User: A binder has to shield a target's greasy side chains from water while satisfying the charges and backbone groups around them. How does that play out for a nanobody against a PLAT domain-containing protein from the mimosoid clade?

Target: MQQNQCQYLVRVQTGDRSSAGTDSKISLKLFNTLSGESLTVKNLEDWGIMAPGHNYFERGNLDVFSRSSPCIDVCAMTVTSDNTGYKPGWFLDFVEVTISGSISKKISFPVNRWLDSKSGLTVTVDLCSWRGILNPALFSV

Starting nanobody: QLQLVESGGGLVQAGGSMRLSCAASRNIIGFLMGWHRQAPGKQRELVARIYKEDTDYADSVKGRFTISRDNTKNTVYLQMNSLKVEDTAVYYCARKDVISAKDYWGQGTQVTVSS

Predicted structure:
Amino acid sequence: MQQNQCQYLVRVQTGDRSSAGTDSKISLKLFNTLSGESLTVKNLEDWGIMAPGHNYFERGNLDVFSRSSPCIDVCAMTVTSDNTGYKPGWFLDFVEVTISGSISKKISFPVNRWLDSKSGLTVTVDLCSWRGILNPALFSV
Amino acid sequence: QLQLVESGGGLVQAGGSMRLSCAASRNIIGFLMGWHRQAPGKQRELVARIYKEDTDYADSVKGRFTISRDNTKNTVYLQMNSLKVEDTAVYYCARKDVISAKDYWGQGTQVTVSS
């Protein structure tokens, strides 16, 4: 069965501070911990819609990414840096995800921290918590 | 260390209103805040949650309860209107760091709705 397609618009704000930008490969997982559904973008630049030759994830950038993909009721994300390239550290302010289609929502994921070998290369932001924590079938007996 | 202190509970007649407060000893900005409740013999259930401007409610309280926050006072509120006997429970305030996933819970405040 083919799932409904949604348009995903992802906006990523690199911080405006010294050495905030990165040339590392950035991956993004969007998911729902209750349904177990997920969408993984192994190299987020594959979804990039900025002008040709654009340097993604440079200091102060608001980079925009877009792709059509099966609809997921996204409430969590994981961002990972592969820590490669020259000056691989990255200061990430936030990721904003807009989903359009049979699911229509806008989610802001705050990060406001370094992704580097010292601070950690992976960050998960979980906004699924306390939504659907209780399964009515398990508690209706 | 973070402490969450609920207040405002008590006895109220059905159809009445009550406002619960949750005072946090530390900053609540940037955190997921919520009210949960536990009735006798039941599991704790979400009542309302707030993250920035985004609110969510249990179906059983939609239209009757309103969650809000005052960041300058580090306080979260639950305004409960049109109370029903089935709203009787211990109400808990909670704070979650959405990155570390660590939960902090208050000790709870009893709400009893009499017919």

Advisor: The complexes are modelled, and every binding outcome is a prediction drawn from them, not a measurement. Residues are numbered sequentially along each chain, without an antibody scheme.

Initially, the binder's Leu32, His36, Leu46, Ala94 and Lys96 gather around target Trp130. In the binder's CDR loops, Tyr51, Val98 and Ile99 meet target Pro110, Val125 and Arg113 respectively, while its framework Gln43 rests against target Phe139.

User: Would you keep or drop threonine in place of the binder's Tyr51?

Advisor: Drop it; predicted binding suffers badly. This CDR2 tyrosine lies against target Pro110, and with threonine no reliable bound arrangement emerges. A short, branched side chain probably cannot replace the ring's reach and surface.

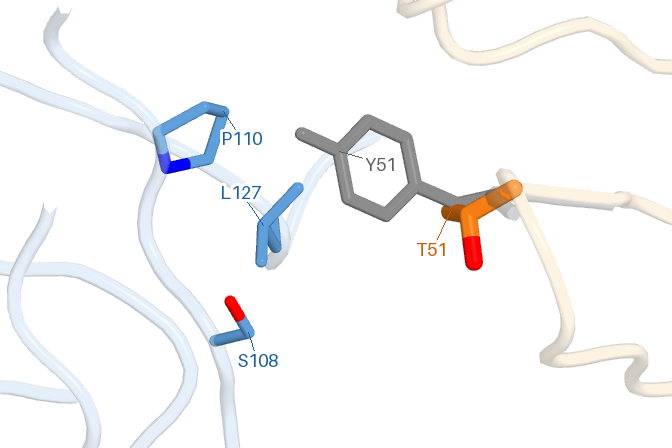
Threonine (orange) in place of binder Tyr51 (gray), laid onto the earlier pose, with target Ser108, Pro110 and Leu127 in blue. Only one of the repeated predictions is pictured each time, with dashes for its possible hydrogen bonds; only those that persist from model to model count as bonds in the text.

User: Does tyrosine in place of the binder's Asp56 make a poorer binder than the running best?

Advisor: Yes, it is predicted to be poorer. The CDR2 aspartate has no steady partner in this design, and tyrosine only grazes target Arg131. Losing a negative charge near that arginine may matter, but these contacts do not settle it.

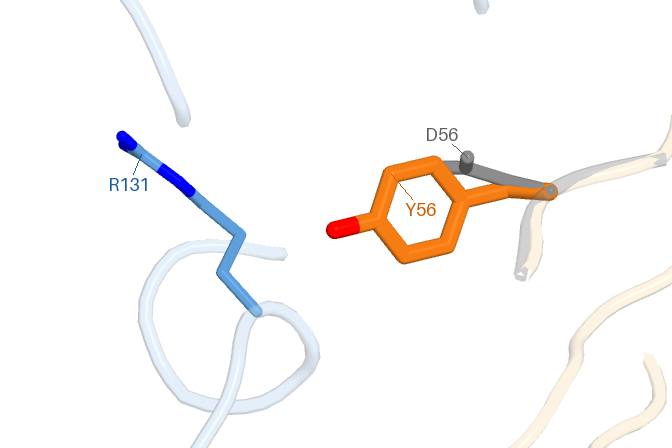
Tyrosine in place of binder Asp56, shown in the variant's pose with target Arg131.

User: What happens to affinity with asparagine in place of the binder's Gly34?

Advisor: Predicted affinity falls steeply. This CDR1 glycine just brushes target Trp130, and the variant cannot be placed with confidence. There may be no room for a side chain beside the indole ring.

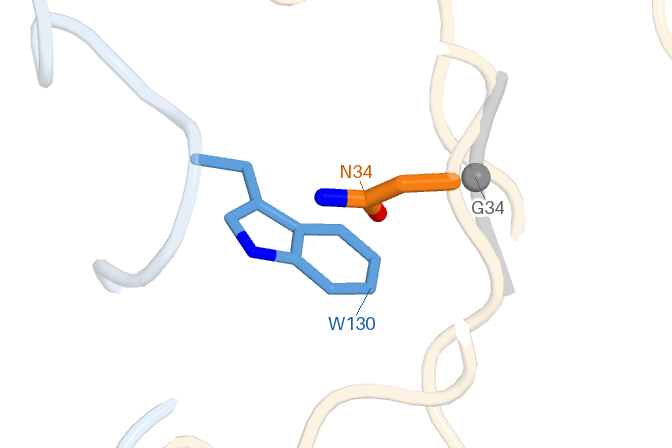
Asparagine in place of binder Gly34, laid onto the earlier pose beside target Trp130.

User: Would you keep tyrosine in place of the binder's Arg49?

Advisor: Drop it; computed binding is far worse. The CDR2 arginine lightly touches target Leu127 and Trp130, whereas tyrosine yields no convincing complex. A rigid ring may fit poorly where a flexible, charged chain sits.

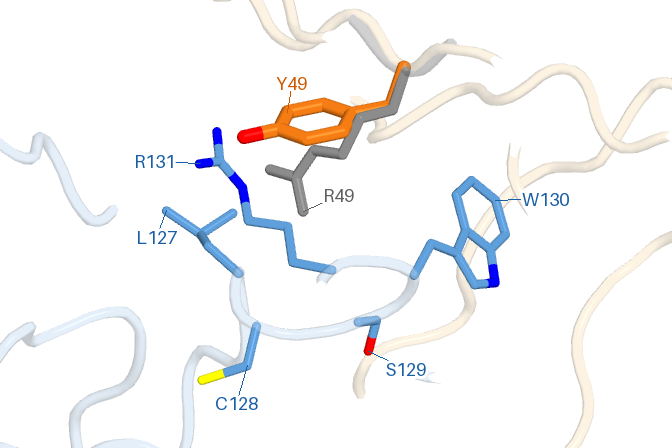
Tyrosine in place of binder Arg49, laid onto the earlier pose with target Leu127 through Arg131.

User: Is the binder poorer with histidine in place of its Val98?

Advisor: No, it is predicted to be about equivalent, and the starting design remains the running best. Valine, in CDR3, rests on target Val125. In a shifted pose, histidine hydrogen-bonds to the backbone of target Val111 and Asn112 and leans on Asn112 and Arg113, apparently an even trade.

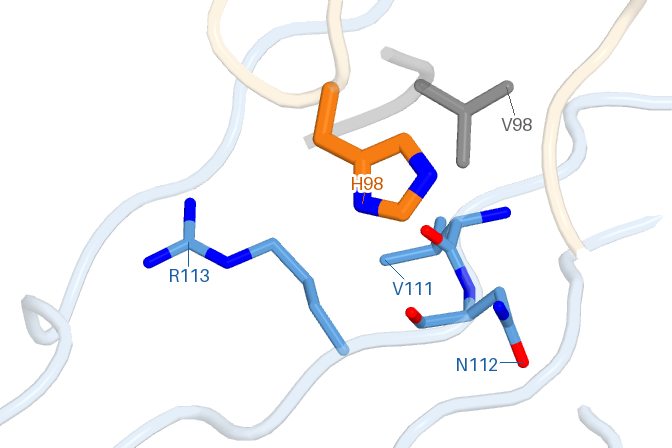
Histidine in place of binder Val98, shown in the variant's pose with target Val111, Asn112 and Arg113.

User: How does affinity respond to proline in place of the binder's Val98?

Advisor: Predicted affinity rises sharply, making this the running best. Where valine meets target Val125, proline lies against target Leu127 and forms a backbone-to-backbone hydrogen bond with Asp126. Its ring may hold CDR3 in a shape suited to that strand.

The pose shifts too. Binder Arg49 gains a hydrogen bond to target Ser129, and binder Lys96 gains a salt bridge to target Asp126 and a hydrogen bond to the Cys128 backbone. Binder Tyr51 leaves target Pro110.

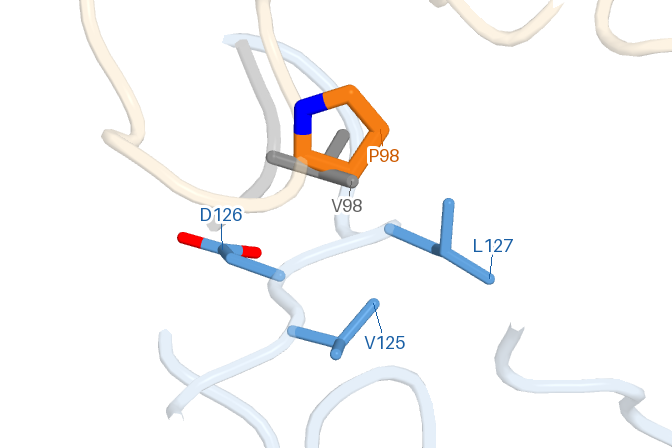
Proline in place of binder Val98, with target Val125, Asp126 and Leu127.

User: With Pro98 carried forward, would you keep methionine in place of the binder's Gly34?

Advisor: Drop it; modelled binding suffers severely. Glycine's faint contact with target Trp130 gives way to an uncertain placement of the whole binder. Both polar asparagine and greasy methionine fare badly, suggesting that the obstacle is size.

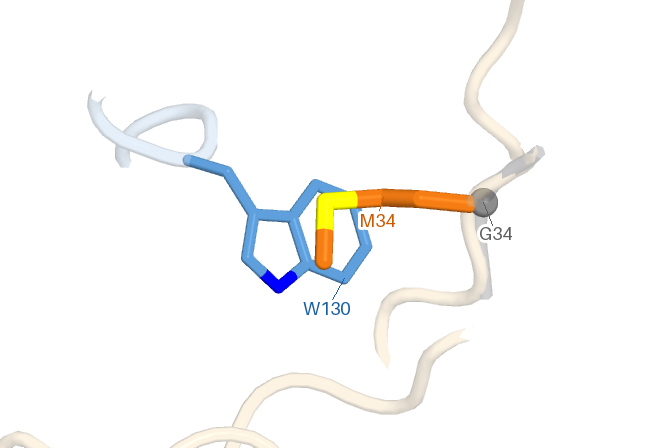
Methionine in place of binder Gly34, laid onto the earlier pose beside target Trp130.

User: Does asparagine in place of the binder's Ala101 give a poorer binder?

Advisor: No, a better one by prediction, and it becomes the running best. The CDR3 alanine has no lasting contact, and asparagine only skims target Ser129.

As the pose adjusts, binder Leu46 meets target Arg131, and binder Arg49 exchanges its earlier hydrogen bond to target Ser129 for bonds to the backbone of Leu127 and Ser129. Binder Lys96 loses its links to target Asp126 and Cys128. The benefit may come from this rearrangement, since the new side chain touches so little.

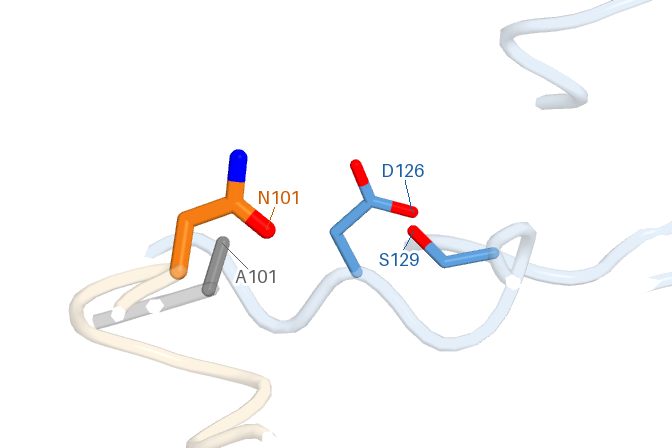
Asparagine in place of binder Ala101, with target Asp126 and Ser129.

User: Building on that step, what happens to affinity with asparagine in place of the binder's Gly30?

Advisor: Computed affinity rises, and the mutation joins Pro98 and Asn101 in the running best. Glycine in CDR1 scarcely reaches target Pro110, while asparagine settles against it, plausibly filling spare space.

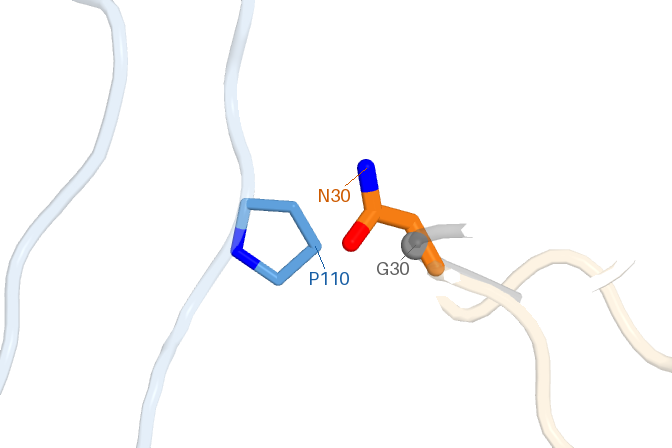
Asparagine in place of binder Gly30, with target Pro110.

User: Is methionine in place of the binder's Leu32 one to keep or drop?

Advisor: Drop it; predicted binding suffers. Either side chain at this CDR1 position contacts target Leu127 and Trp130. With methionine, however, the pose moves, and binder Asp54 and Asp56 lose their salt bridges to target Arg131. Leucine's branched shape may seat the binder so those charges can pair.

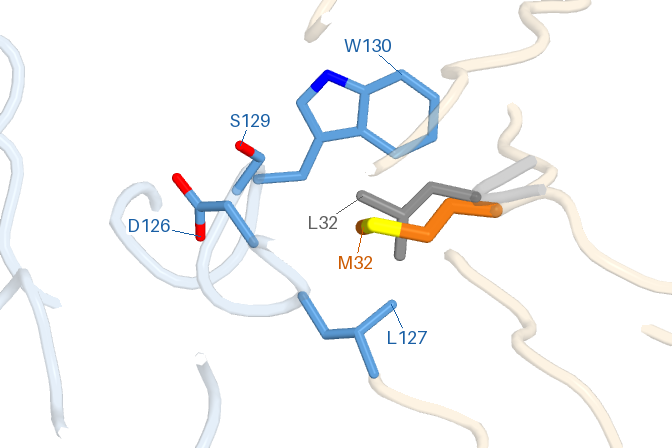
Methionine in place of binder Leu32, with target Asp126, Leu127, Ser129 and Trp130.

User: With lysine in place of its Arg49, is the binder poorer than the running best?

Advisor: Yes, it is predicted to be much poorer. Arginine hydrogen-bonds to the backbone of target Leu127 and Ser129 and lies along Trp130 and Arg131, despite the latter's like charge. Lysine bonds to the target backbone at Leu127 and Cys128 and still meets Trp130.

The pose shifts, separating binder Asn30 from target Pro110, and binder Tyr51 and Lys52 from target Ser108, though other contacts form. Positive charge alone seems insufficient; arginine's flat, branched array of hydrogen-bond donors probably matters.

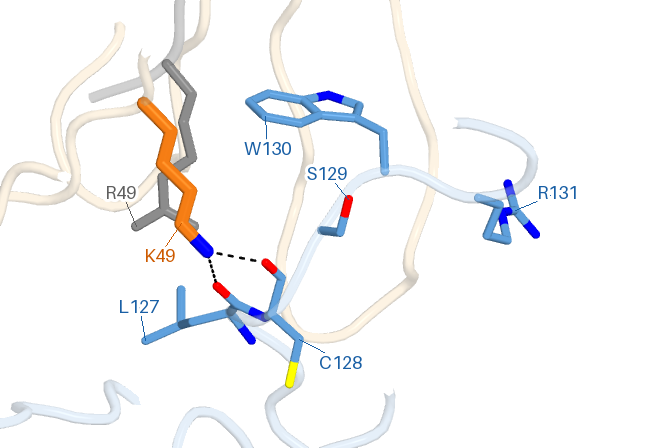
Lysine in place of binder Arg49, with target Leu127 through Arg131.

User: What does glycine in place of the binder's Asp56 do to affinity?

Advisor: Expected affinity falls a long way. In the running best, this aspartate rests against target Arg131, forms a salt bridge with it and hydrogen-bonds to the Gly132 backbone. Glycine merely brushes target Ala137, Leu138 and Phe139 in a shifted pose, where the binder's framework picks up target Ile133 and Ala137. Together with the tyrosine result, this suggests the carboxylate is valuable.

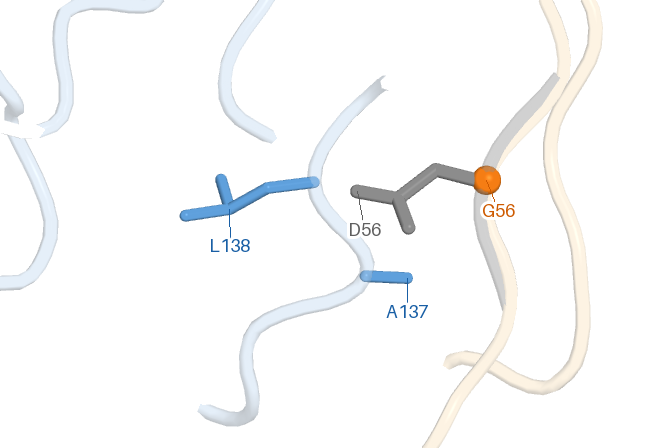
Glycine in place of binder Asp56, shown in the variant's pose with target Ala137 and Leu138.

User: Would you keep phenylalanine in place of the binder's Ile99?

Advisor: Drop it; predicted binding is far weaker. This CDR3 isoleucine nestles among target Val111, Arg113, Val123 and Val125, whereas phenylalanine retains only Arg113. The binder shifts, and its Leu32 and Arg49 lose interactions with target Leu127. Both side chains are hydrophobic, so the ring's size or shape is the likely problem.

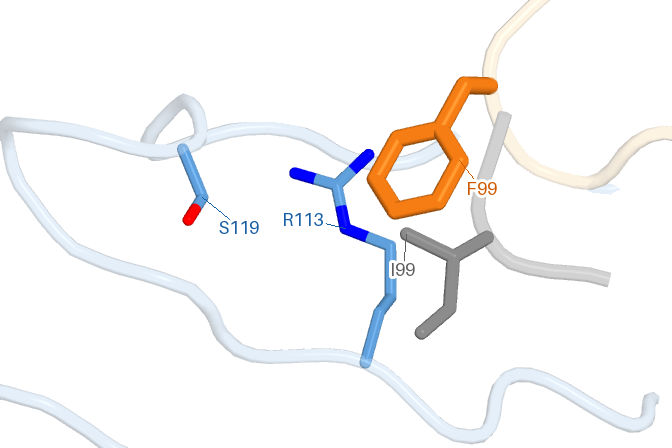
Phenylalanine in place of binder Ile99, shown in the variant's pose with target Arg113 and Ser119.

User: Does valine in place of the binder's Tyr51 make for a poorer binder?

Advisor: Yes, poorer in the prediction. Tyrosine now hydrogen-bonds to the backbone of target Ser108 and rests on Leu127. Valine meets target Pro110 instead. In the altered pose, binder Asp54 trades its salt bridge with target Arg131 for hydrogen bonds to Ser108, and binder Asp56 loses its bond to target Gly132. Valine presumably lacks the length and hydroxyl to do tyrosine's job.

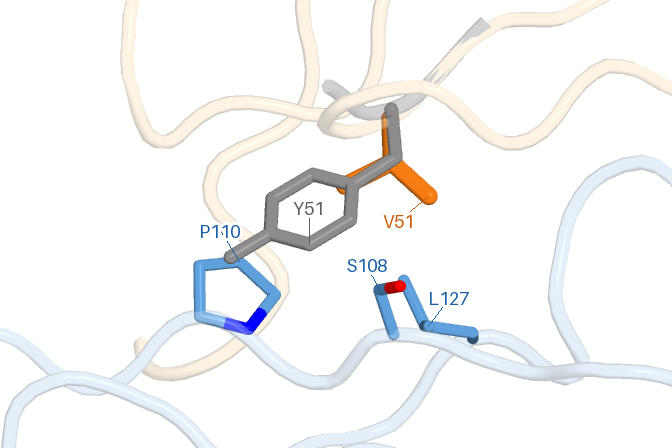
Valine in place of binder Tyr51, shown in the variant's pose with target Ser108, Pro110 and Leu127.

User: Where does affinity go with valine in place of the binder's Pro98?

Advisor: Modelled affinity falls sharply. Proline touches target Val125 and Leu127 and pairs with the Asp126 backbone. Valine keeps only Val125, and binder Leu32 also parts from target Leu127. Proline's advantage thus persists alongside the other retained mutations.

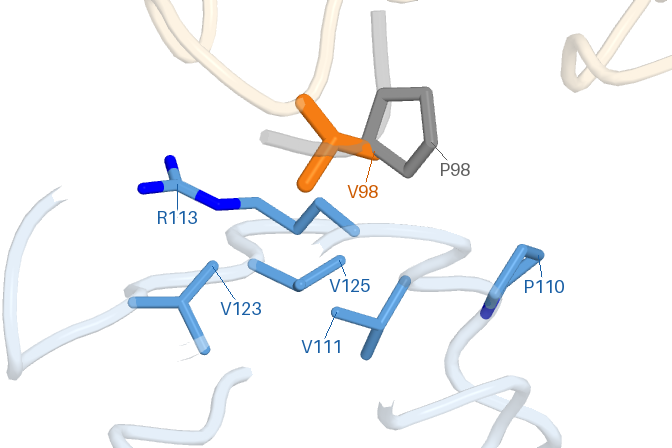
Valine in place of binder Pro98, shown in the variant's pose with target Pro110, Val111, Arg113, Val123 and Val125.

User: Would you keep or drop lysine in place of the binder's Tyr51?

Advisor: Drop it; computed binding suffers greatly. Tyrosine spans target Ser108 and Leu127, while lysine gives no dependable pose. Lysine is long and can donate hydrogen bonds, so the aromatic ring itself probably counts.

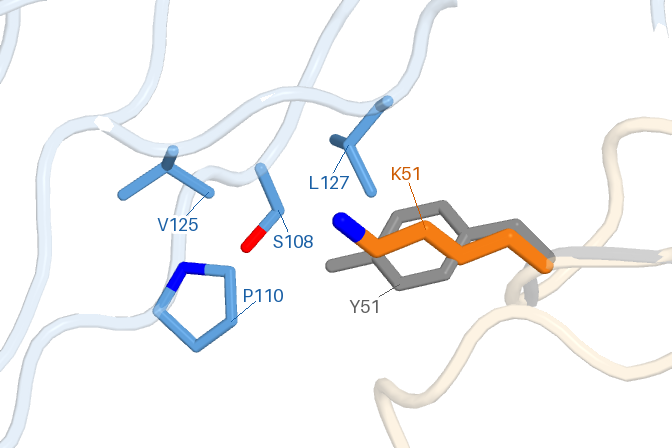
Lysine in place of binder Tyr51, laid onto the earlier pose with target Ser108, Pro110, Val125 and Leu127.

User: Is the binder poorer with asparagine in place of its Pro98?

Advisor: Yes, it is predicted to be far poorer. Proline's hold on target Val125 through Leu127 gives way to a different pose, with asparagine hydrogen-bonding to the backbone of target Val111 and Asn112. Histidine finds those same partners and only matches valine, so such bonds seem a poor substitute for proline's fit.

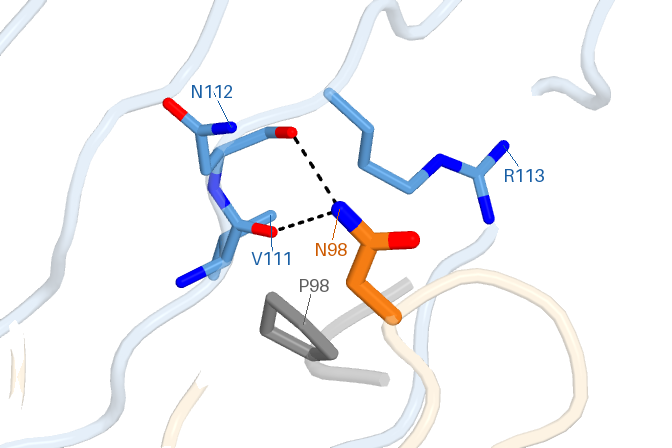
Asparagine in place of binder Pro98, shown in the variant's pose with target Val111, Asn112 and Arg113.

User: Which design is best overall?

Advisor: The one with asparagine in place of Gly30, proline in place of Val98 and asparagine in place of Ala101. It is predicted to bind far better than the start, and its interface is modelled with confidence.

Its sequence is: QLQLVESGGGLVQAGGSMRLSCAASRNIINFLMGWHRQAPGKQRELVARIYKEDTDYADSVKGRFTISRDNTKNTVYLQMNSLKVEDTAVYYCARKDPISNKDYWGQGTQVTVSS

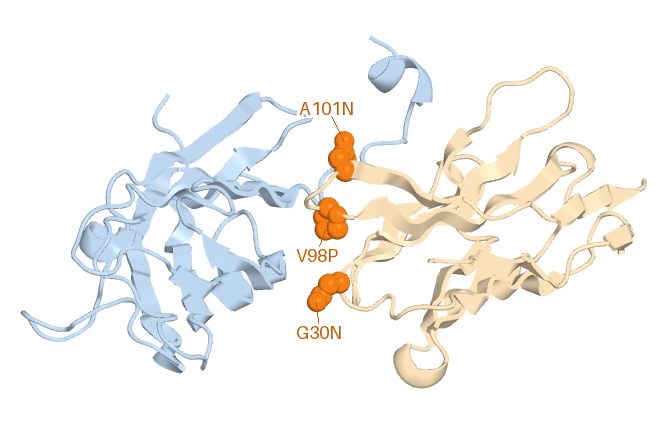
The whole final complex, with the target pale blue, the binder pale orange, and binder Asn30, Pro98 and Asn101 as orange spheres.

User: What does this target want from a binder?

Advisor: The predictions favor a close fit around target Trp130, supplied by binder Leu32, His36, Leu46, Arg49, Ala94 and Lys96, with Gly34 apparently leaving room. In CDR3, they favor rigid Pro98 along target Val125 through Leu127, and branched, aliphatic Ile99 against the target's valines and Arg113. Binder Asn30 adds contact with target Pro110, while binder Asn101 seems to help indirectly.

In CDR2, they favor Arg49 for hydrogen bonds to the target's loop backbone, aromatic Tyr51 to span target Ser108 and Leu127, and acidic Asp56 to pair with target Arg131. Binder Asp54 pairs with that arginine too, though no step isolates its contribution.

They argue against adding bulk at binder position 34, removing the acid at 56, or replacing the rings at 51 and 98. Even swaps that preserve charge or hydrophobicity, such as lysine at 49, methionine at 32 or phenylalanine at 99, lower predicted binding, so side-chain shape appears to matter alongside chemical class.